Reviewing a minibinder against the J-domain protein DNAJC18

The target is DnaJ homolog subfamily C member 18 from Entelegynae, a group of spiders; the stretch used here may be a single domain of the protein. DnaJ proteins are co-chaperones of Hsp70, and their J domain carries a conserved His-Pro-Asp motif, here residues 81 to 83.

Target sequence: MPPHNDSPGSSQFRKRKPTEESTSTSDDVNTESASAYTEEQLKAVEQIRKCKDYYEILGVAKDAGESELRKQYKKLALQFHPDKNKSPGAVEAFKGITIFVFKVFK

Starting binder, 84 residues: DFEEMIMKLSAKQLAFFSEFLEIIMDYLDEEDASGIDKEKIKELFVRALIEFLKKILNIDDEEELKKILRKIYRKIYKEVILNQ

Here is the predicted structure of the unmutated complex.
Amino acid sequence: MPPHNDSPGSSQFRKRKPTEESTSTSDDVNTESASAYTEEQLKAVEQIRKCKDYYEILGVAKDAGESELRKQYKKLALQFHPDKNKSPGAVEAFKGITIFVFKVFK
Amino acid sequence: DFEEMIMKLSAKQLAFFSEFLEIIMDYLDEEDASGIDKEKIKELFVRALIEFLKKILNIDDEEELKKILRKIYRKIYKEVILNQ
Repeated sequence: MPPHNDSPGSSQFRKRKPTEESTSTSDDVNTESASAYTEEQLKAVEQIRKCKDYYEILGVAKDAGESELRKQYKKLALQFHPDKNKSPGAVEAFKGITIFVFKVFK
Repeated sequence: DFEEMIMKLSAKQLAFFSEFLEIIMDYLDEEDASGIDKEKIKELFVRALIEFLKKILNIDDEEELKKILRKIYRKIYKEVILNQ
């Protein structure tokens, strides 16, 4: 029997979703079909294209740990996913973010 | 050069690459908590990400992209999780 619990099994109790009673948000996510993108999405894309400091874009310090970078990348990936953000330049902006994070990841 | 390969991705290909990257990031977040040697695991994940990138550059079909993602994910799962 191993003396230290280095097994991944210690994380099997991490499945906690106490906020499942959240209101019915399905009608808030309306069709999104009227317009391919919002002004907010376009502004976010334009800010990334203007800002060349990807640490600032991710909202982390330059000495931030990898865990914080991964957390912020996941947030931006949801915001700039090609299925959700179809504004002009969104794909290019997302490529830049992805390249930067992959560089740091290596 | 992975930068050039990422710049060549279509929107759909980029979405699948990002999905795979996020899956790997989730694994690394769990390993951070467990204190396992992350450098060895990261090397395996980097190779897998580059392999995935090379394979999807010539594929525009969504179903084929899904198959490739599943295939590489299973391969990594066996190598990382089962081959301790």

The starting binder is a small helical protein that sits against a mostly helical face of the target. That face mixes two characters. One is greasy and aromatic, built from the target's Tyr73, Phe94, Ile99, Phe102 and Phe105. The other is charged and mostly basic, with Arg70, Lys74, Lys95, Lys103 and Lys106, and Glu66 as an acidic exception. The binder's helix 1 runs along Lys95, Ile99 and Lys103. Its helix 2 lies across Pro82, Phe94, Tyr73 and Arg70, and its helix 3 covers Phe102 and Phe105 and reaches Glu66. Every structure and every change in binding described here is computed; nothing has been tested at the bench.

Each round starts from the running best, which at first is the starting binder.

1. This round makes three replacements: alanine in place of Glu3, asparagine in place of Leu14 and valine in place of Leu21. In the running best, Glu3 on helix 1 touches the target's Ile99 and forms a salt bridge with Lys103. Leu14 and Leu21, both on helix 2, cover Phe94 and Lys95, and Tyr73, respectively. Our calculations indicate that the trio strongly disfavors complex formation with the target, so the starting binder stays in place. No dependable pose emerges, so there are no new contacts to read. A likely contributor is the loss of charge at position 3 together with a polar group at position 14, but the three effects cannot be separated.

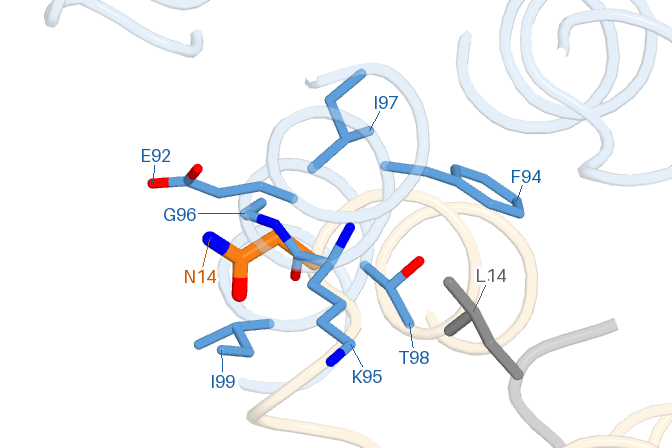
Asparagine in place of Leu14, laid onto the earlier design's pose, near target residues Glu92, Phe94, Lys95, Gly96, Ile97, Thr98 and Ile99; the old side chain is gray, the new one orange and the target blue. Here and below, any dashes link polar atoms that lie close in one sampled model; a bond that most other predictions lack is treated as absent in the text.

2. Position 3 is tried again, alone, with aspartate in place of Glu3. The glutamate's contacts are the ones just described: Ile99 and a salt bridge with Lys103. The binder with this replacement should bind the target about as avidly as the running best, and it is not carried forward. Asp3 still touches Ile99 and keeps the salt bridge with Lys103. Nearby, the binder's Phe2 leaves Lys103 and Lys106 and meets Ile99 instead. Aspartate is shorter than glutamate but has the same charge, which probably explains the even result.

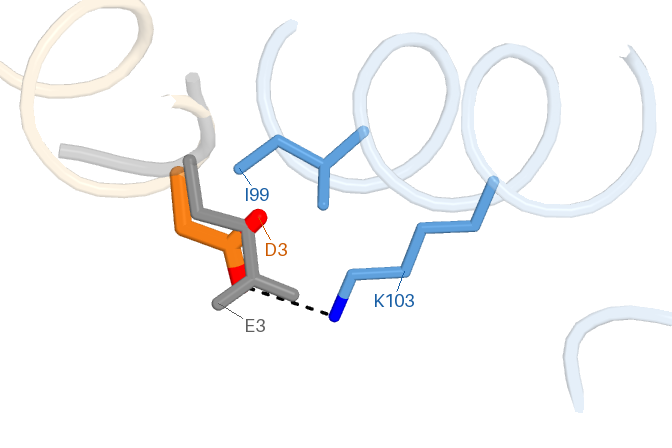
Aspartate in place of Glu3, beside target residues Ile99 and Lys103.

3. The next replacements are isoleucine in place of Ala11, glutamine in place of Met25 and glutamine in place of Val46. Ala11, on helix 2, sits against Pro82. Met25, further along the same helix, spans Arg70, Tyr73 and Lys74. Val46, on helix 3, lies against Phe105 and Lys106. The triple variant binds the target far worse, by prediction, and is dropped. The modelled complex is too uncertain to show what the new side chains do. Two of the changes put polar groups where nonpolar ones met aromatic residues, a plausible cause, though the larger side chain at position 11 could matter as well.

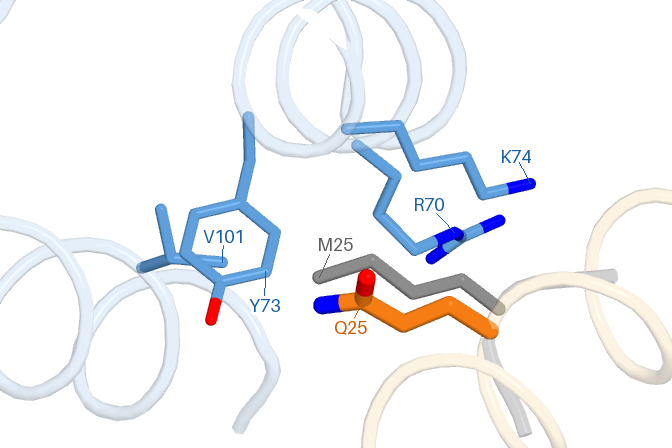
Glutamine in place of Met25, near target residues Arg70, Tyr73, Lys74 and Val101.

4. Here the only replacement is arginine in place of Lys42. On helix 3, Lys42 forms a salt bridge with the target's Glu66, and its side chain hydrogen-bonds to the backbone of Phe105. The change seems to do almost nothing to predicted binding, and the running best is unchanged. Arg42 keeps both interactions and also rests against Phe105. Both residues are long and positively charged, so either can probably answer Glu66.

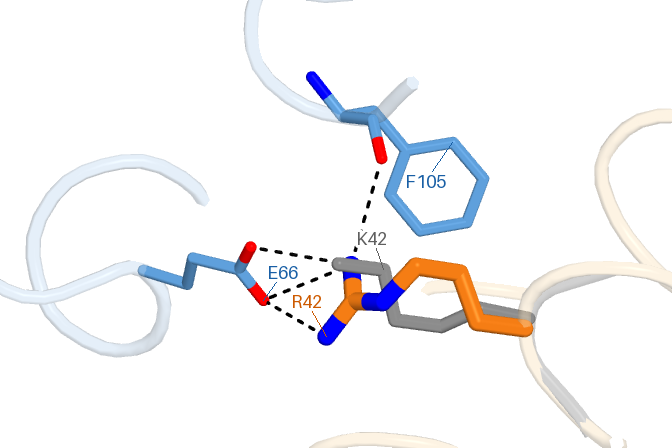
Arginine in place of Lys42, beside target residues Glu66 and Phe105.

5. Leucine in place of Glu30 is a single replacement in a loop of the binder, where the glutamate makes no steady contact with the target. Our calculations indicate that it is neutral toward complex formation with the target, and it is not kept. Leu30 makes no steady contact either. A position that does not touch the target would be expected to have little direct influence on binding, whatever its chemistry.

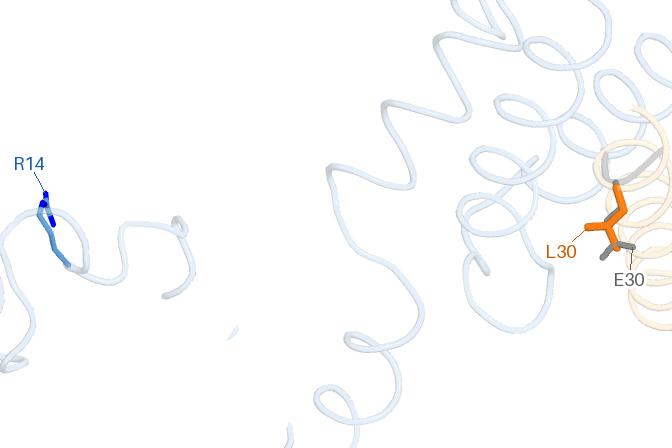
Leucine in place of Glu30, with target residue Arg14.

6. Three replacements come together: leucine in place of Ile24, lysine in place of Glu30 and isoleucine in place of Leu49. Ile24, on helix 2, touches Phe105; Glu30 touches nothing steadily; Leu49, on helix 3, covers Phe102 and Phe105. The binder with all three should bind the target about as avidly as the running best, so the starting binder still stands. Leu24 no longer holds Phe105, Lys30 remains free of the target, and Ile49 keeps only Phe102. The binder's Phe2 and Val46 also change partners, with Val46 moving from Lys106 to Phe102. All the greasy positions remain greasy, which may be why the lost contacts cost so little.

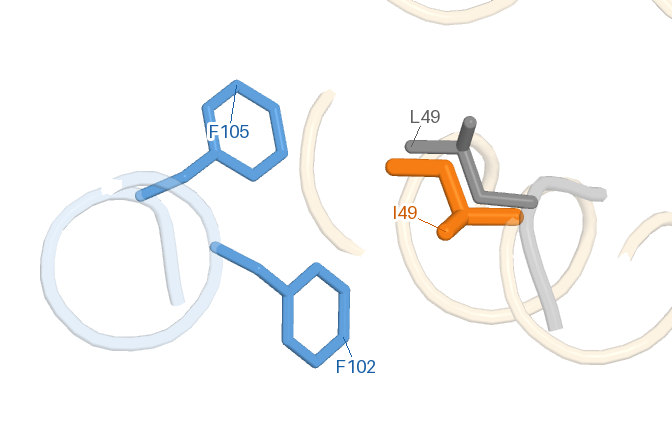
Isoleucine in place of Leu49, beside target residues Phe102 and Phe105.

7. This round combines glutamate in place of Met25, tryptophan in place of Ile36 and phenylalanine in place of Leu49. Met25 again spans Arg70, Tyr73 and Lys74, Ile36 on helix 3 has no steady target contact, and Leu49 covers Phe102 and Phe105. The triple variant binds the target far worse, according to the prediction, and goes no further. It has no reliable pose. Glutamate could in principle pair with Arg70 or Lys74, so charge alone does not explain the result, and the contacts cannot say which replacement is at fault.

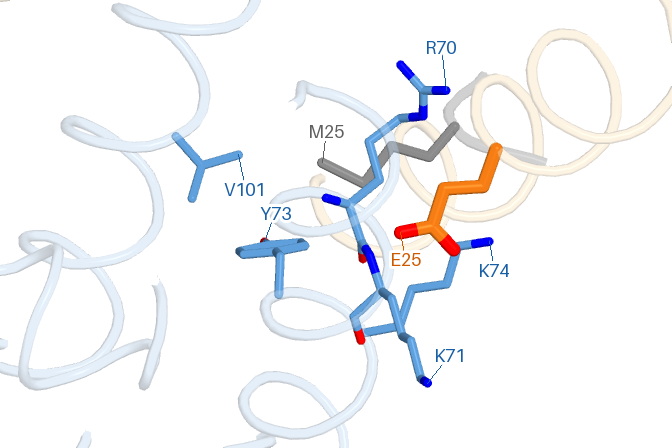
Glutamate in place of Met25, laid onto the earlier design's pose, near target residues Arg70, Lys71, Tyr73, Lys74 and Val101.

8. Two replacements already seen alone, aspartate in place of Glu3 and arginine in place of Lys42, are joined by aspartate in place of Phe2. Phe2, near the start of helix 1, lies against Phe102, Lys103 and Lys106. The combined change seems to help predicted binding, and this triple variant becomes the running best. Asp2 keeps touching Phe102 and forms a salt bridge with Lys106. Asp3 and Arg42 hold the interactions they showed on their own. Elsewhere Leu14 reaches Thr98, and Phe17 and Leu21 reach Phe102, while Met25 lets go of Tyr73. Since the other two changes were neutral when made singly, Asp2 is the likeliest source of the gain, perhaps through its charge beside a lysine, but cooperation among the three is not excluded.

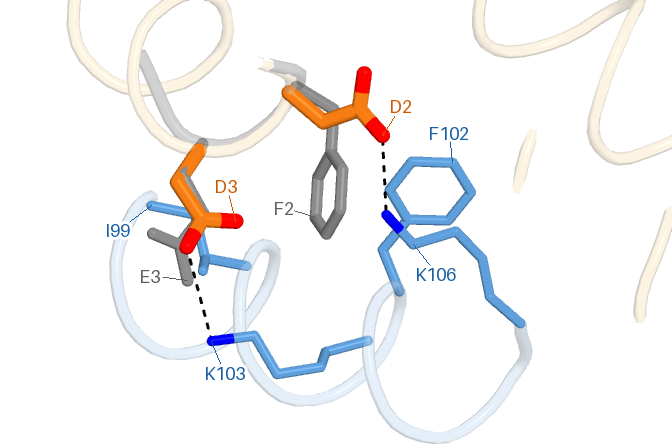
Aspartate in place of Phe2 and of Glu3, beside target residues Ile99, Phe102, Lys103 and Lys106.

9. Phenylalanine in place of Leu49 now returns by itself. In the running best, Leu49 lies against both Phe102 and Phe105. Our calculations indicate that this replacement disfavors complex formation with the target, so leucine stays. Phe49 keeps Phe102 but loses Phe105. The effects spread to helix 2, where Met25 leaves Val101 and regains Tyr73, and Asp26 gives up its salt bridge with Arg70. The larger, rigid ring probably fits this spot less well than leucine does.

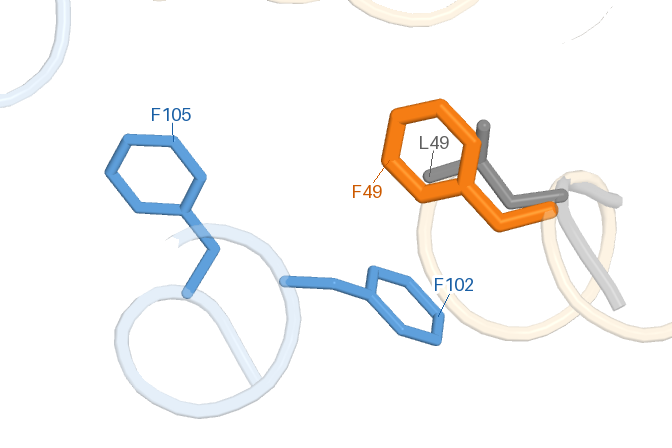
Phenylalanine in place of Leu49, beside target residues Phe102 and Phe105.

10. The single replacement is phenylalanine in place of Met25. In the running best, Met25 touches Arg70, Val101 and Phe105. The binder with Phe25 should bind the target more avidly than the running best, and it takes over that role. Phe25 keeps all three contacts and adds Tyr73. The pose shifts a little around it: the binder's Asp29 gains a salt bridge with Lys74 and Phe45 now meets Phe105, while Leu14 leaves Thr98 and Leu21 leaves Phe102. A broad aromatic side chain probably suits a pocket lined by Tyr73, Val101 and Phe105.

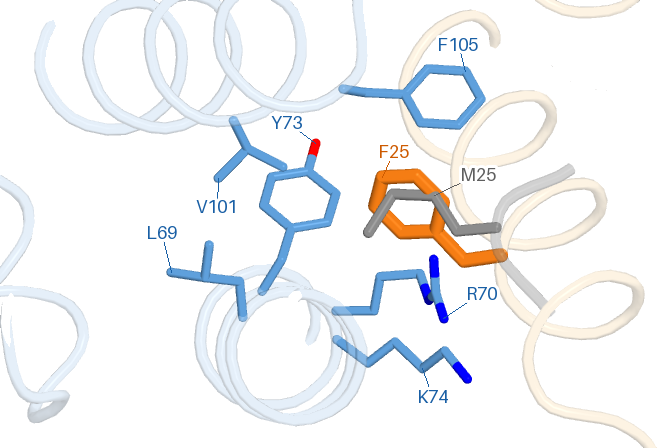
Phenylalanine in place of Met25, near target residues Leu69, Arg70, Tyr73, Lys74, Val101 and Phe105.

11. Arginine in place of Lys54 is a change on helix 3, at a position with no steady target contact. The variant binds the target about equally, probably, and the running best is kept. Arg54 does not touch the target either. The charge is the same and the residue lies away from the interface, so a flat result is unsurprising.

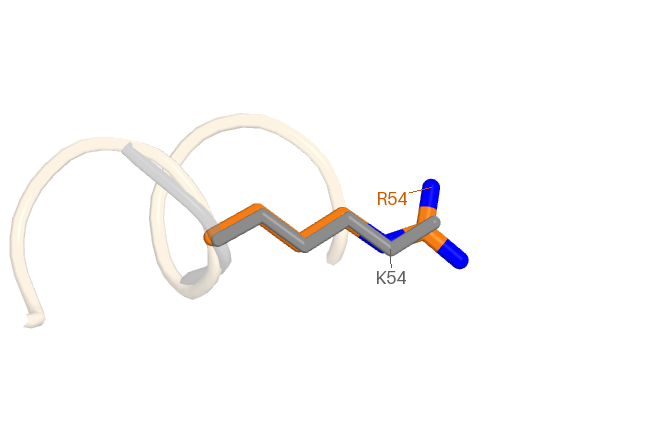
Arginine in place of Lys54, with no target residue close enough to be drawn.

12. The replacements are aspartate in place of Leu9, valine in place of Glu22 and methionine in place of Phe45. Leu9, in the loop after helix 1, hydrogen-bonds to Lys95 through its own backbone. Glu22 on helix 2 lies against Tyr73, and Phe45 on helix 3 against Phe105. Together the changes seem to hurt predicted binding badly, and none is carried forward. The prediction gives no pose worth interpreting. Losing the aromatic ring at position 45 is one possible reason, but the trio does not isolate it.

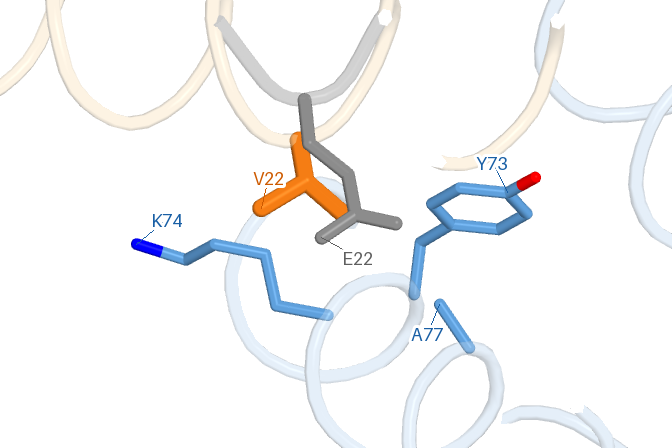
Valine in place of Glu22, near target residues Tyr73, Lys74 and Ala77.

13. Serine in place of Leu14, leucine in place of Arg42 and arginine in place of Val46 are made together. Leu14 covers Phe94 and Lys95. Arg42 has its salt bridge with Glu66, its side-chain hydrogen bond to the backbone of Phe105 and its contact with the Phe105 side chain. Val46 lies against Phe105 and Lys106. Our calculations indicate that this trio strongly disfavors complex formation with the target, and the running best holds. Again the complex cannot be placed with confidence. Leucine cannot pair with Glu66, and Arg46 would bring positive charge close to Lys106; either could contribute.

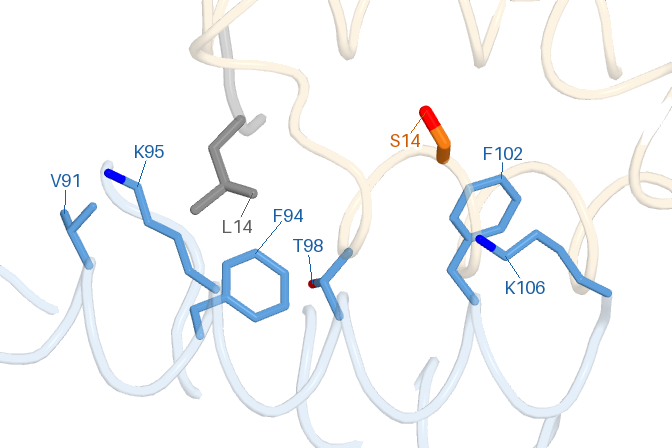
Serine in place of Leu14, laid onto the earlier design's pose, near target residues Val91, Phe94, Lys95, Thr98, Phe102 and Lys106.

14. This set is isoleucine in place of Asp2, histidine in place of Ile24 and leucine in place of Phe25. Asp2 touches Phe102 and pairs with Lys106, Ile24 touches Phe105, and Phe25 covers Arg70, Tyr73, Val101 and Phe105. The binder with these replacements should bind the target far less avidly than the running best, which therefore remains. This time the contacts can be followed. Ile2 keeps Phe102 without the salt bridge, His24 only grazes Phe105, and Leu25 loses Val101. The pose shifts, and Arg42, Phe45 and Val46 all leave Phe105. A weaker grip around Phe105 is the probable theme, with the blame shared among the three.

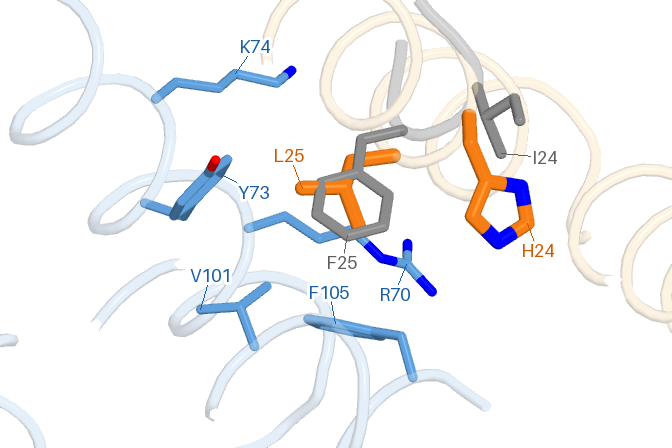
Leucine in place of Phe25 and histidine in place of Ile24, with the old binder laid onto the new pose, near target residues Arg70, Tyr73, Lys74, Val101 and Phe105.

15. Alanine in place of Met7 is made alone. Met7, on helix 1, lies against Lys95 and Ile99, and its backbone hydrogen-bonds to Lys95. The variant binds the target far worse, probably, so methionine stays. Ala7 keeps the backbone hydrogen bond but loses the side-chain contacts, and the neighboring Ile6 lets go of Lys95. The short alanine side chain probably leaves too little nonpolar surface against Ile99.

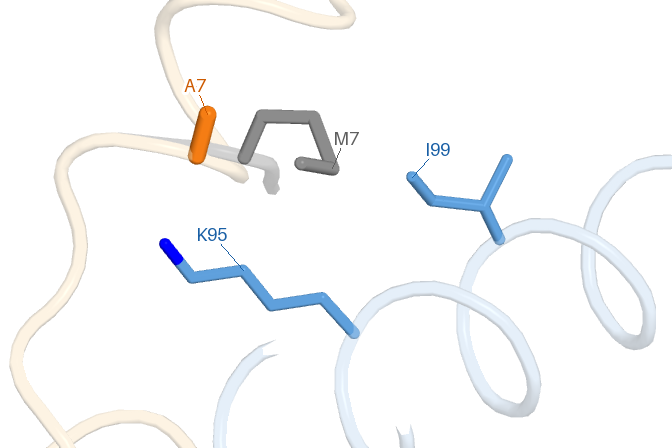
Alanine in place of Met7, beside target residues Lys95 and Ile99.

16. The three replacements are glutamate in place of Ala15, threonine in place of Arg42 and asparagine in place of Leu49. Ala15, on helix 2, sits against Pro82; Arg42 holds Glu66 and Phe105; Leu49 covers Phe102 and Phe105. The combined change seems to hurt predicted binding severely, and it is set aside. No settled arrangement is available to inspect. Threonine lacks the charge that answers Glu66, and asparagine is polar where the target offers two phenylalanines, so several causes are possible at once.

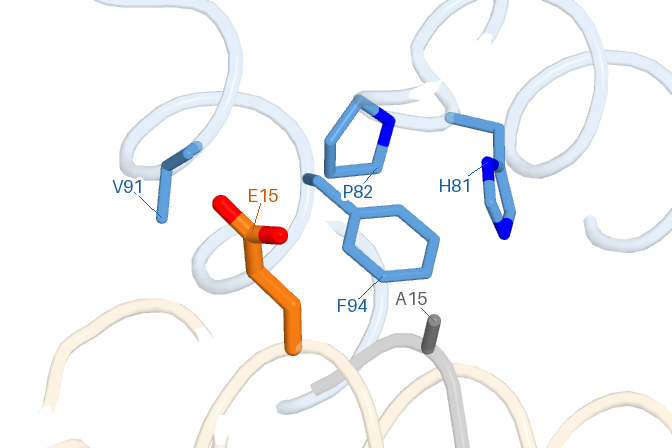
Glutamate in place of Ala15, near target residues His81, Pro82, Val91 and Phe94.

17. Glycine in place of Ala15 and methionine in place of Leu28 accompany valine in place of Glu22, last seen in round 12. All three sit on helix 2: Ala15 against Pro82, Glu22 against Tyr73 and Leu28 against Phe105. Our calculations indicate that the trio favors complex formation with the target, and it becomes the running best. Gly15 just brushes His81 and Pro82, Val22 touches Tyr73 and Lys74, and Met28 reaches Arg70 as well as Phe105. Leu14 gains Pro82 and Val91, and Glu19 gains a hydrogen bond to His81, while Ser18 loses its hydrogen bond to Tyr73. Extra nonpolar contact along helix 2 is a reasonable explanation, but no single replacement can claim it.

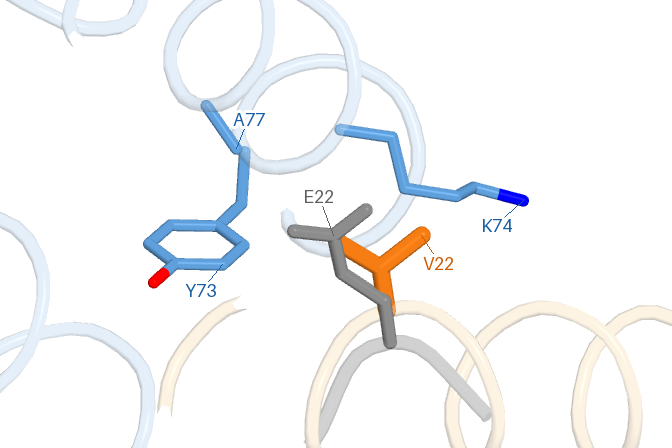
Valine in place of Glu22, near target residues Tyr73, Lys74 and Ala77.

The rounds end here, and the design from round 17 is the best overall. It is predicted to bind far better than the starting binder, from which it differs by Asp2, Asp3, Gly15, Val22, Phe25, Met28 and Arg42.

Best design: DDDEMIMKLSAKQLGFFSEFLVIIFDYMDEEDASGIDKEKIRELFVRALIEFLKKILNIDDEEELKKILRKIYRKIYKEVILNQ

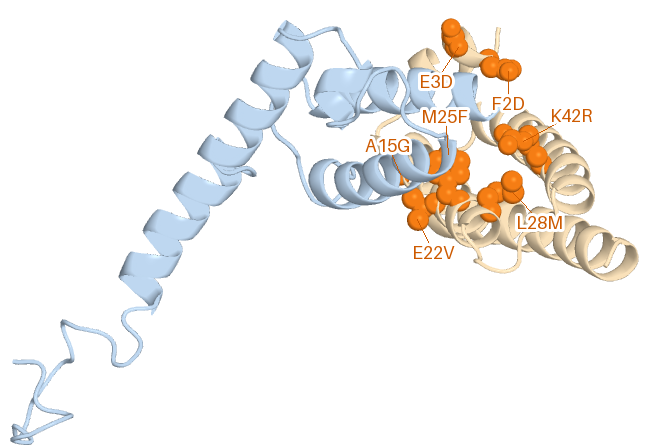
The whole complex, with the target in pale blue, the binder in pale orange and the side chains that differ from the starting binder as orange spheres.

What this target wants from a binder

The predictions favor a binder that is greasy toward the target's aromatic residues and charged at the rim. The clearest evidence comes from single replacements. Position 25 favors phenylalanine over methionine, in a pocket formed by Arg70, Tyr73, Val101 and Phe105; glutamine, glutamate and leucine there appear only in groups that fail. Position 7 needs more than alanine, and methionine serves well against Lys95 and Ile99. Position 49 favors leucine over phenylalanine against Phe102 and Phe105. Isoleucine there is tolerated within a neutral group, and asparagine appears only in a failing one.

Charge should be matched to the target. Acidic residues at positions 2 and 3 face Lys106 and Lys103, and aspartate and glutamate are interchangeable at position 3. The case for aspartate at position 2 is good but indirect. Position 42 suits a long basic side chain, lysine or arginine, that can reach Glu66; leucine and threonine there occur only in failing groups.

Other lessons are more tentative because the changes came together. Leucine at 14, phenylalanine at 45 and valine at 46 look worth keeping, and polar replacements at 14 and 46 look risky. Position 24 seems to prefer a nonpolar residue. Beside Pro82, small residues at 11 and 15 are the safer choice. Valine at 22 appears in both a failing group and a successful one, so it is compatible with good predicted binding but unproven as a cause of it. Positions 30 and 54, which do not touch the target, offer little to gain.

The main things to avoid are polar side chains against Phe94, Phe102 and Phe105, trimmed side chains over Ile99, and the loss of the positive charge that meets Glu66.